# Design review: a minibinder against a Listeria DUF4303 domain-containing protein

Target, the Listeria DUF4303 domain-containing protein: MNNKSKNEIIEVLYDAVEKSFLSLFTEHGDEHFYYCTIVMVEAGTPCISAQSYESLDKYIKENGMSDEDKADCKWSWADSLYCGYGYDEYFNKVEELFEERFVDAESDDCQYENEYKTWLEAMETVMKMLDQKGIFGKRKKRDEIFIFSEESPPNDESEEFYKCGERLNPPTAYKKWVADWS

Starting binder: MEGLTLKELLRIVYKAVRGSKEGKEALLDFAQFADSSDALKNPDEFFDKVREVASFLPPELAREFEEFQARLFKERRKENGPKGSVRRFPRR

Co-folded model of the target and the binder:
Amino acid sequence: MNNKSKNEIIEVLYDAVEKSFLSLFTEHGDEHFYYCTIVMVEAGTPCISAQSYESLDKYIKENGMSDEDKADCKWSWADSLYCGYGYDEYFNKVEELFEERFVDAESDDCQYENEYKTWLEAMETVMKMLDQKGIFGKRKKRDEIFIFSEESPPNDESEEFYKCGERLNPPTAYKKWVADWS
Amino acid sequence: MEGLTLKELLRIVYKAVRGSKEGKEALLDFAQFADSSDALKNPDEFFDKVREVASFLPPELAREFEEFQARLFKERRKENGPKGSVRRFPRR
């Protein structure tokens, strides 16, 4: 019997996340993406979000926002026209696995916390694997994109927040992101 | 529910709605909006989404969810003002 391990989560999630970003980049190939992320809302299946400089400007315009508001949206998974991009098309198997595994964890707080942590680890692993495959660009182009893996609501541990960004990004992209947090 | 964190509350709410596709969708929609920069600027929309989630909950949990969200909203607005410009991630 094959166990339902972190590897199964990674395999299913990798396929969905890869297809979603590649579809996004193809459909919006004239845009300059700078933020690509995967997010798990505490109670829901992970999804991707992303932002380009063009989509940020469009988001600000469509919502009647000021240039001051733009800074608040720049690194926000939630303030994006592309939040959840590709979910209905590519995440059905992820959703099935997520619901199955959390049903098993429902009866015990420790099992729930372990499952939640396992999904967070799988999410970061998938983003790293896709980066190694080159979907976020190489060399100079890669330096222009910050990739991330996050939960909502955010964890209160600020050290881990910054460590995640550092693990996933080359120093140039990481430093640009850190600089915007002041 | 004194001492309950937002994460602990959302876990309880998730358990209550997980058997309903519509309930799960309402919860995710609320969570995305609550995490956006628009939430504090738009109290009517925020509480419309809170009530939509609450409509899928048993009455006592619905009341507790609404009360928790009202307290949290008031605290965040007092700290940040109606524009909601303060980031929710840890600051350096």

All structures were computer models, and all effects on binding were predicted from them rather than measured.

## 1. Positions 28 and 87

With aspartate in place of Leu28 and lysine in place of Arg87, the binder ranked far lower than the starting sequence. It could not be placed reliably on the target. Leu28, in helix 2, had rested against the target's Val41, while Arg87, in a loop, only grazed target Trp75 and Ser76. Putting a charge against nonpolar valine was the likelier cause.

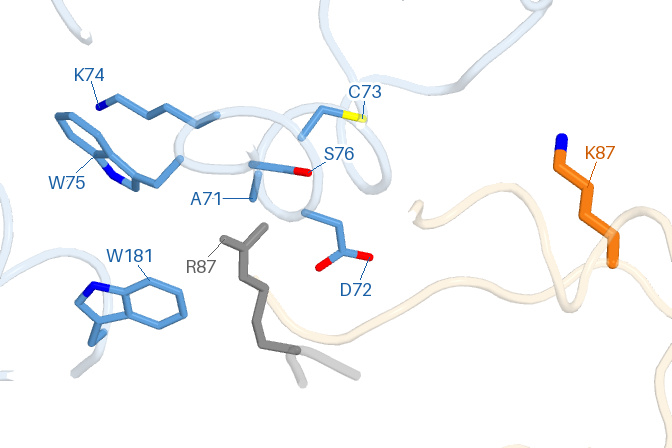
Lysine (orange) in place of Arg87 (gray), overlaid on the earlier pose, with target residues including Trp75 and Ser76 in blue. Throughout, dashed lines are the polar contacts of just the one model drawn; some don't hold up in repeat predictions, and the text doesn't count them.

## 2. Positions 24 and 35

Alanine in place of Lys24 and isoleucine in place of Asp35 were expected to hurt greatly, and no dependable pose emerged. In helix 2, Lys24 had formed a salt bridge with target Glu99, and Asp35 had hydrogen-bonded to target Trp77 and Ser152. Neither nonpolar side chain could supply those interactions, so either loss may have mattered.

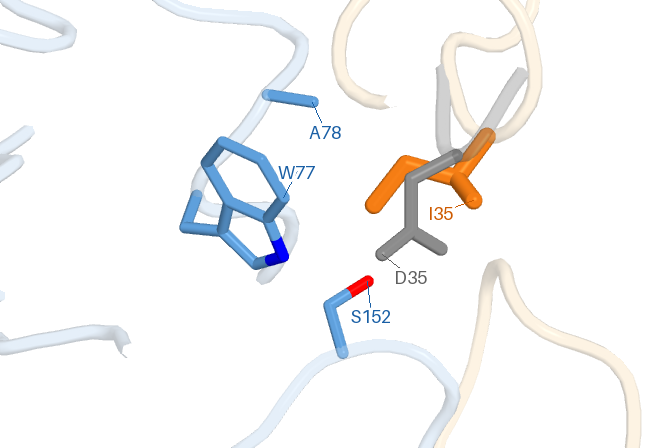
Isoleucine in place of Asp35, with target Trp77, Ala78 and Ser152.

## 3. Positions 32 and 37

Arginine in place of both Gln32 and Ser37 left the ranking about level, and the parent sequence stayed. Arg32 kept glutamine's packing and added hydrogen bonds to the target backbone at Ala78 and Ser80. Arg37 gained a salt bridge with target Asp72 but lost serine's side-chain hydrogen bond to target Asp79. Binder Lys7 also lost its bond to target Tyr116, so gains and losses may have cancelled.

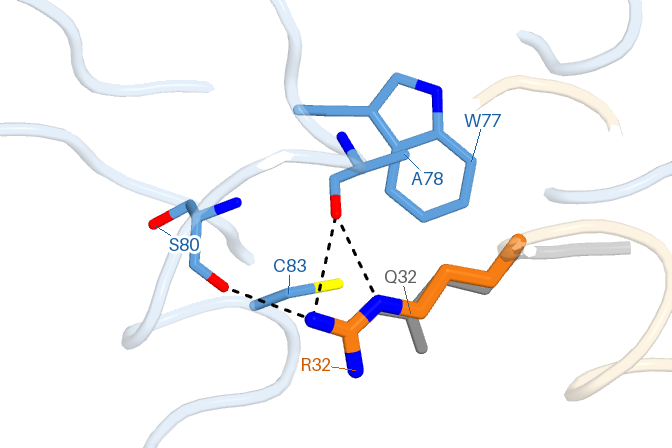
Arginine in place of Gln32, with target Trp77, Ala78, Ser80 and Cys83.

## 4. Positions 7 and 35

The variant with asparagine in place of Lys7 and leucine in place of Asp35 ranked far lower, and its placement was uncertain. Lys7, in helix 1, had formed salt bridges with target Glu42 and Glu151, which a short, neutral asparagine could not reproduce. Leucine removed the hydrogen-bonding group of Asp35. The two effects could not be separated.

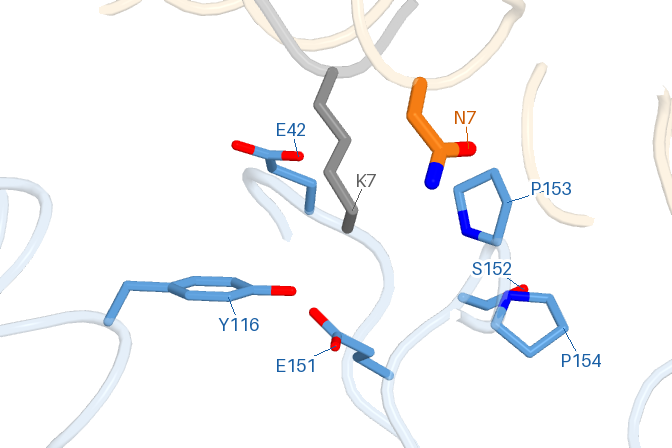
Asparagine in place of Lys7, with target Glu42, Tyr116, Glu151 and Pro153.

## 5. Positions 36 and 90

Two loop mutations, valine in place of Ser36 and lysine in place of Pro90, were expected to hurt. Val36 settled against target Ala78, but Lys90 gave up proline's contact with target Phe161 and found no steady partner. Helix 1 also lost packing against target Val103 and Glu106. These losses probably outweighed the added contact.

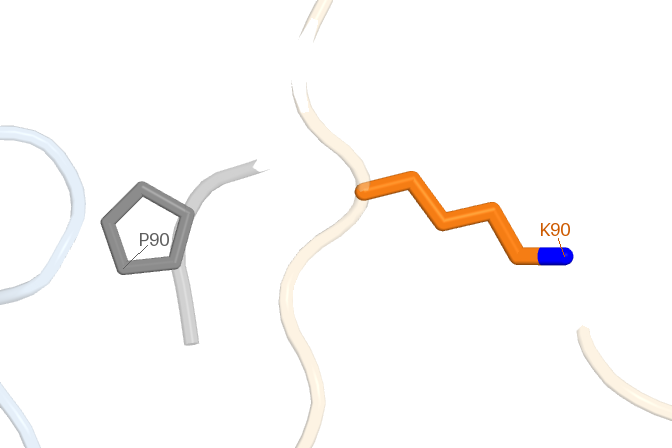
Lysine in place of Pro90, with the earlier binder overlaid on the new pose and no target residue near enough to draw.

## 6. Positions 11 and 35

Glutamate in place of Arg11, together with lysine in place of Asp35, ranked far lower. No trustworthy complex was obtained. Arg11, in helix 1, had paired with target Asp109, which glutamate would probably repel. Asp35 had now been replaced in three sharply lower variants, which suggested an important role, although it was never changed alone.

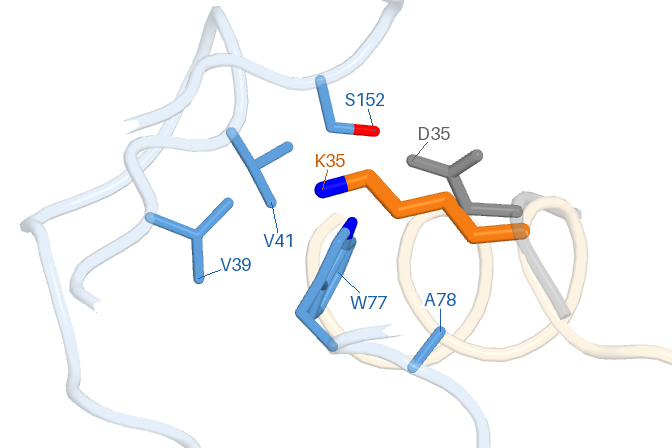
Lysine in place of Asp35, overlaid on the earlier pose, with target Trp77, Ala78 and Ser152.

## 7. Positions 18 and 90

Proline in place of Arg18 and aspartate in place of Pro90 were expected to hurt severely, leaving the binding mode unresolved. Arg18 had lain against target Val103 and formed a salt bridge with target Glu106. Proline removed that charge and, lacking a backbone amide hydrogen, may have disrupted helix 1. Aspartate also seemed a poor partner for the target's Phe161.

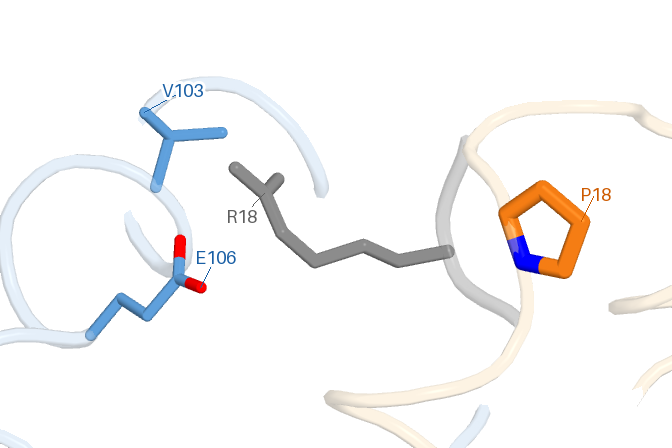
Proline in place of Arg18, overlaid on the earlier pose, with target Val103 and Glu106.

## 8. Positions 6 and 18

With isoleucine in place of Leu6 and valine in place of Arg18, the binder ranked lower. Ile6 lost leucine's contact with target Pro153, and Val18 touched target Glu99 instead of Val103 and Glu106. Binder Lys7 and Lys15 lost hydrogen bonds too. Both new side chains branch close to the backbone, which may have altered how helix 1 sat.

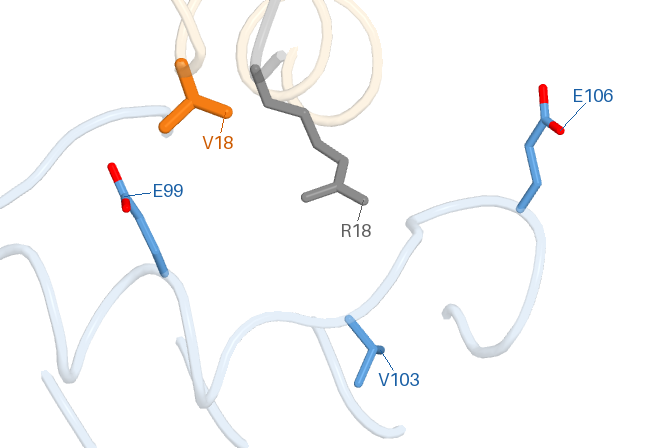
Valine in place of Arg18, with target Glu99, Val103 and Glu106.

## 9. Positions 15 and 38

Glutamine in place of Lys15 and arginine in place of Asp38 ranked far higher, and this variant became the parent sequence. In the loop after helix 2, Asp38 had only skimmed the target. Arg38 lay against target Tyr59, Asn63 and Met65 and hydrogen-bonded to Asn63, while binder Ser36 gained contact with target Ala78. Gln15 still touched target Glu106 but lost the hydrogen bond to its backbone.

Arginine's reach, and the removal of a negative charge near target Asp79, offered a plausible explanation, though neither mutation was tested alone.

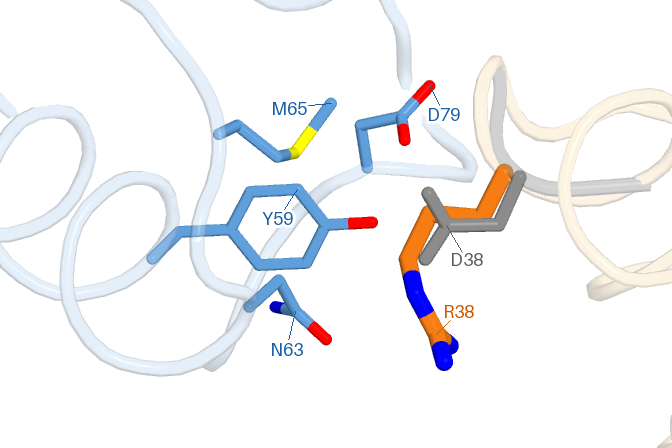
Arginine in place of Asp38, with target Tyr59, Asn63, Met65 and Asp79.

## 10. Positions 11 and 36

Against the new parent sequence, histidine in place of Arg11 and tryptophan in place of Ser36 were expected to hurt greatly. The modelling gave no reliable arrangement. Histidine, shorter and mostly neutral, was unlikely to keep the salt bridge with target Asp109, and tryptophan may have been too bulky beside target Ala78.

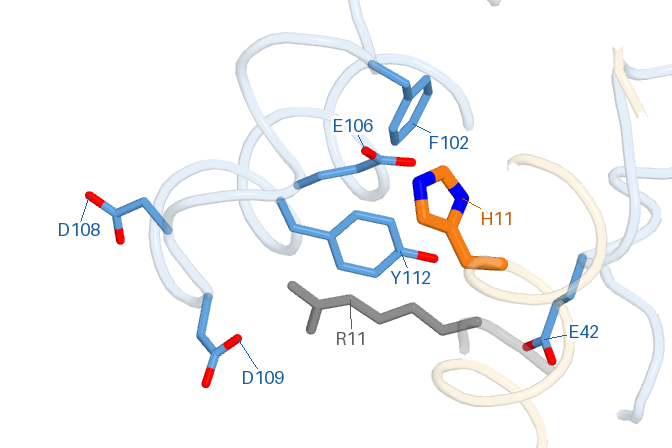
Histidine in place of Arg11, with target residues including Asp109 and Tyr112.

## 11. Positions 6 and 28

A variant carrying phenylalanine in place of Leu6 and glutamate in place of Leu28 ranked lower. Phe6 preserved the contact with target Pro153, but Glu28 left target Val41 and only brushed Gly44. Binder Leu10 also lost contact with target Glu42. As in the first variant, an acid at position 28 appeared ill suited to a nonpolar surface.

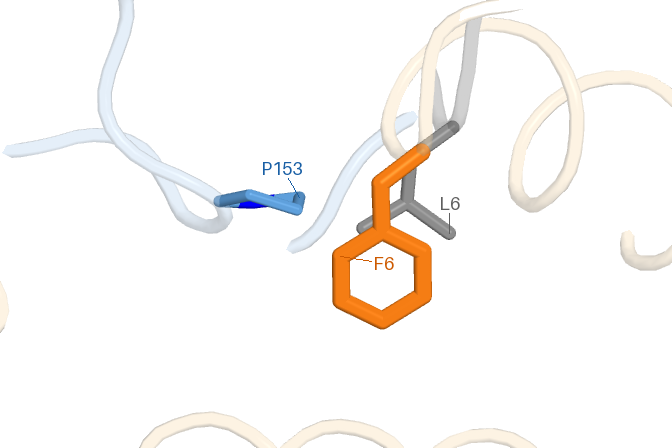
Phenylalanine in place of Leu6, with target Pro153.

## 12. Positions 11 and 36

Aspartate in place of Arg11 and lysine in place of Ser36 were expected to hurt. Asp11 stayed against target Tyr112 but lost the salt bridge with Asp109, while Lys36 lay along target Ala78 and Asp79. The binder shifted, costing its Lys7 the interactions with target Glu42 and Pro153. New packing elsewhere apparently did not compensate.

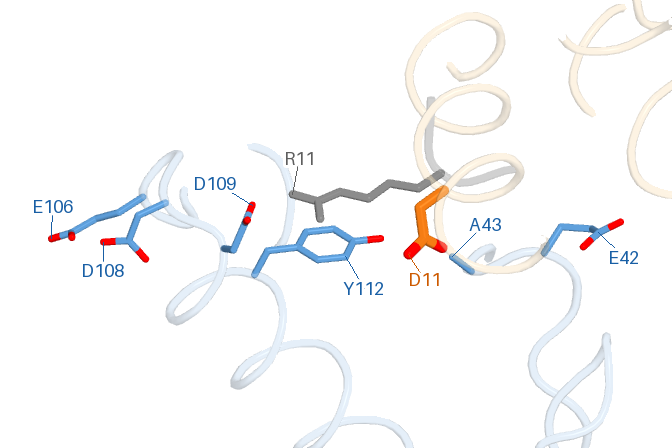
Aspartate in place of Arg11, with target Glu42, Asp109 and Tyr112.

## 13. Positions 85 and 89

The ranking hardly moved with alanine in place of Ser85 and leucine in place of Phe89, and neither was kept. In the C-terminal loop, Ala85 lost only a marginal contact with target Asp72. Leu89 retained target Phe161 and Trp181 as partners but not Trp177, suggesting that a smaller nonpolar side chain sufficed.

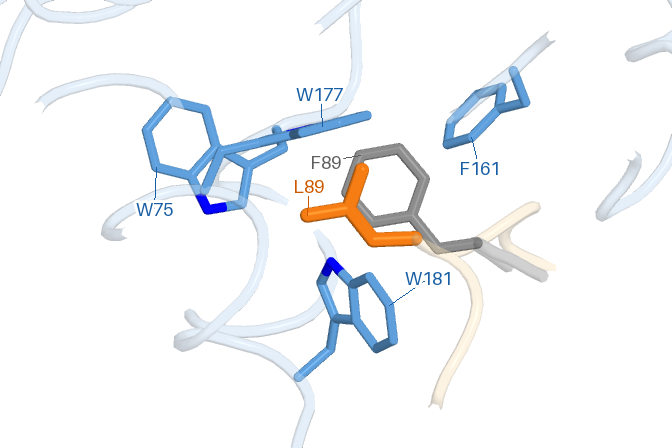
Leucine in place of Phe89, with target Trp75, Phe161, Trp177 and Trp181.

## 14. Positions 28 and 87

Phenylalanine in place of both Leu28 and Arg87 was expected to help, and both mutations entered the parent sequence. Where leucine had reached only target Val41, Phe28 also met Cys47, Trp77 and Cys83, apparently filling that nonpolar patch more fully. Phe87 traded a salt bridge with target Glu150 for contact with target Pro153.

Binder Lys83 gained a salt bridge with target Asp69, and binder Phe89 moved from target Phe161 to Glu157. The gain could not be assigned to either mutation alone.

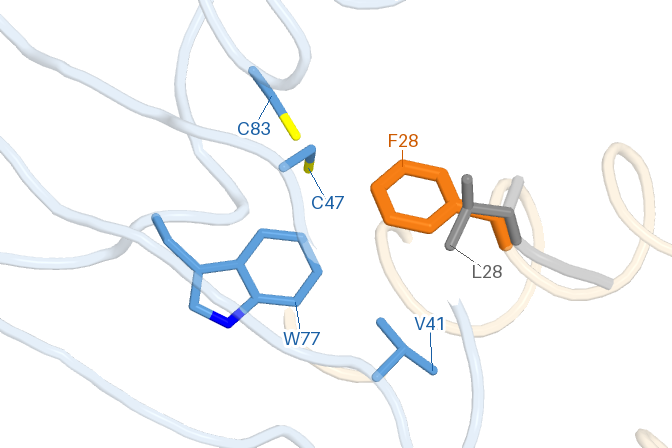
Phenylalanine in place of Leu28, with target Val41, Cys47, Trp77 and Cys83.

## 15. Positions 88 and 89

Glutamate in place of Arg88 and isoleucine in place of Phe89 ranked about level with the updated parent sequence and were not carried forward. Glu88 lost the salt bridge with target Asp79, Ile89 had no consistent partner, and binder Lys83 parted from target Asp69. The contacts did not explain why these losses cost so little.

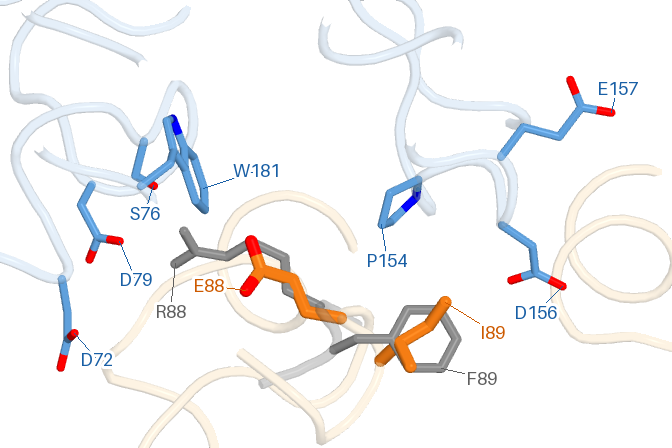
Glutamate in place of Arg88 and isoleucine in place of Phe89, with target Asp79, Pro154 and Glu157.

## 16. Positions 10 and 89

Methionine in place of Leu10 and arginine in place of Phe89 were expected neither to help nor to hurt, so the parent sequence stood. Met10, similarly nonpolar, reproduced leucine's contacts with target Glu42 and Pro153. Arg89 formed a salt bridge with target Asp156, and helix 1 gained polar contacts, whose benefit may have been offset by the cost of displacing water.

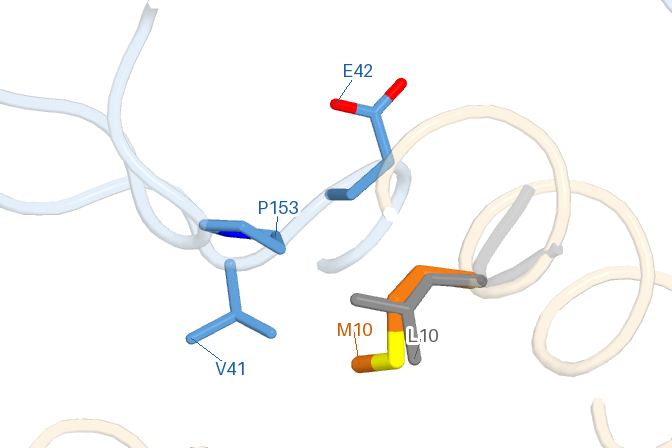
Methionine in place of Leu10, with target Val41, Glu42 and Pro153.

## 17. Positions 27 and 89

With tyrosine in place of Leu27 and proline in place of Phe89, the variant ranked about the same and was not adopted. Leu27, in helix 2, had no lasting target contact in the parent sequence, whereas Tyr27 reached target Val41 and hydrogen-bonded to the backbone of Glu42. Pro89 left target Glu157 and only grazed Pro154. Either the effects balanced or both were small.

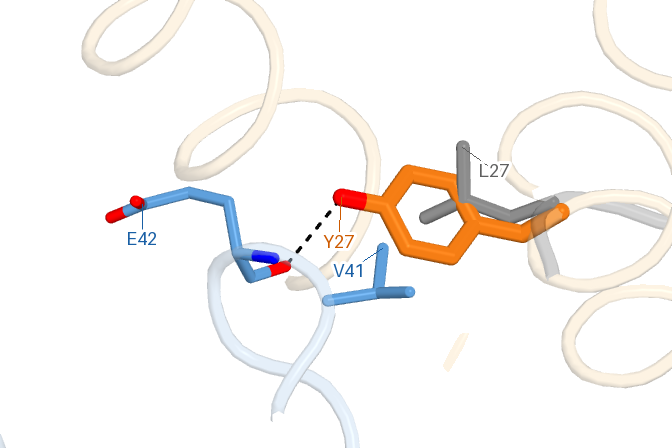
Tyrosine in place of Leu27, with target Val41 and Glu42.

## 18. Positions 11 and 91

Tyrosine in place of both Arg11 and Arg91 made no clear difference to the ranking, and the parent sequence was retained. Tyr11 lost the salt bridge with target Asp109 but nestled among target Ala43, Phe102, Ala105 and Tyr112, hydrogen-bonding to the backbone of Val103. Tyr91 stayed against target Trp181 without arginine's bond to the Asp180 backbone, and binder Arg18 lost its contacts with target Val103 and Glu106. Aromatic packing may have made up for the losses.

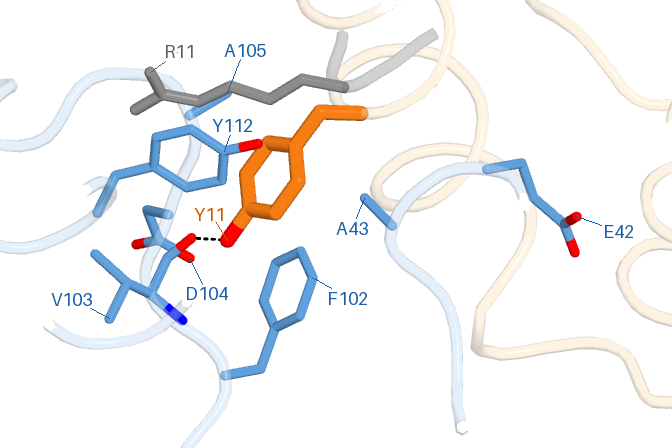
Tyrosine in place of Arg11, with target Ala43, Phe102, Val103, Ala105 and Tyr112.

## The highest-ranked design

Variant 14 was the best overall, ranking far higher than the start, with a confidently predicted interface. It carried glutamine in place of Lys15, arginine in place of Asp38, and phenylalanine in place of both Leu28 and Arg87.

Final binder: MEGLTLKELLRIVYQAVRGSKEGKEALFDFAQFADSSRALKNPDEFFDKVREVASFLPPELAREFEEFQARLFKERRKENGPKGSVFRFPRR

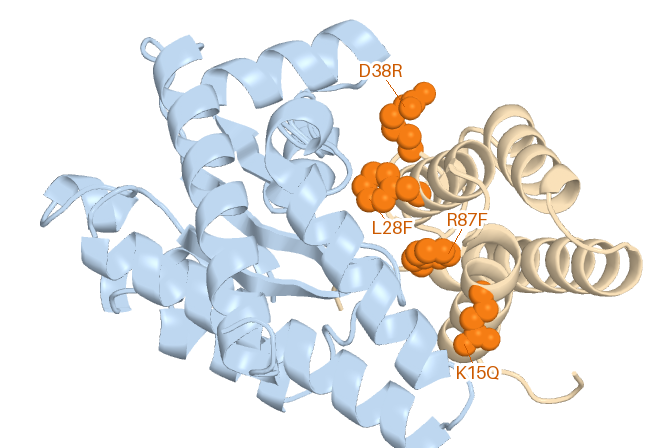
The final complex, with the target pale blue, the binder pale orange and side chains that differ from the start as orange spheres.

## What the predictions favored

Because mutations came in pairs, preferences at single positions remained inferences. Along helix 1, the predictions favored long, basic side chains facing target acids: Lys7 against Glu42 and Glu151, Arg11 against Asp109, and Arg18 against Glu106. Tyrosine was tolerated at position 11, and position 15 did not need a charge. Leucine at 6 and leucine or methionine at 10 covered target Pro153.

In helix 2 and the following loop, they favored a large nonpolar residue at 28, Asp35 bonded to target Trp77 and Ser152, a small serine at 36, and Arg38 reaching target Tyr59, Asn63 and Met65. In the C-terminal loop, Phe87 suited target Pro153, while position 89 accepted varied side chains without gain.

The predictions disfavored variants with acids at binder positions 11 or 28, histidine at 11, larger residues at 36, proline or valine at 18, charges at 90, or replacements for Leu6, Lys7 and, most consistently, Asp35.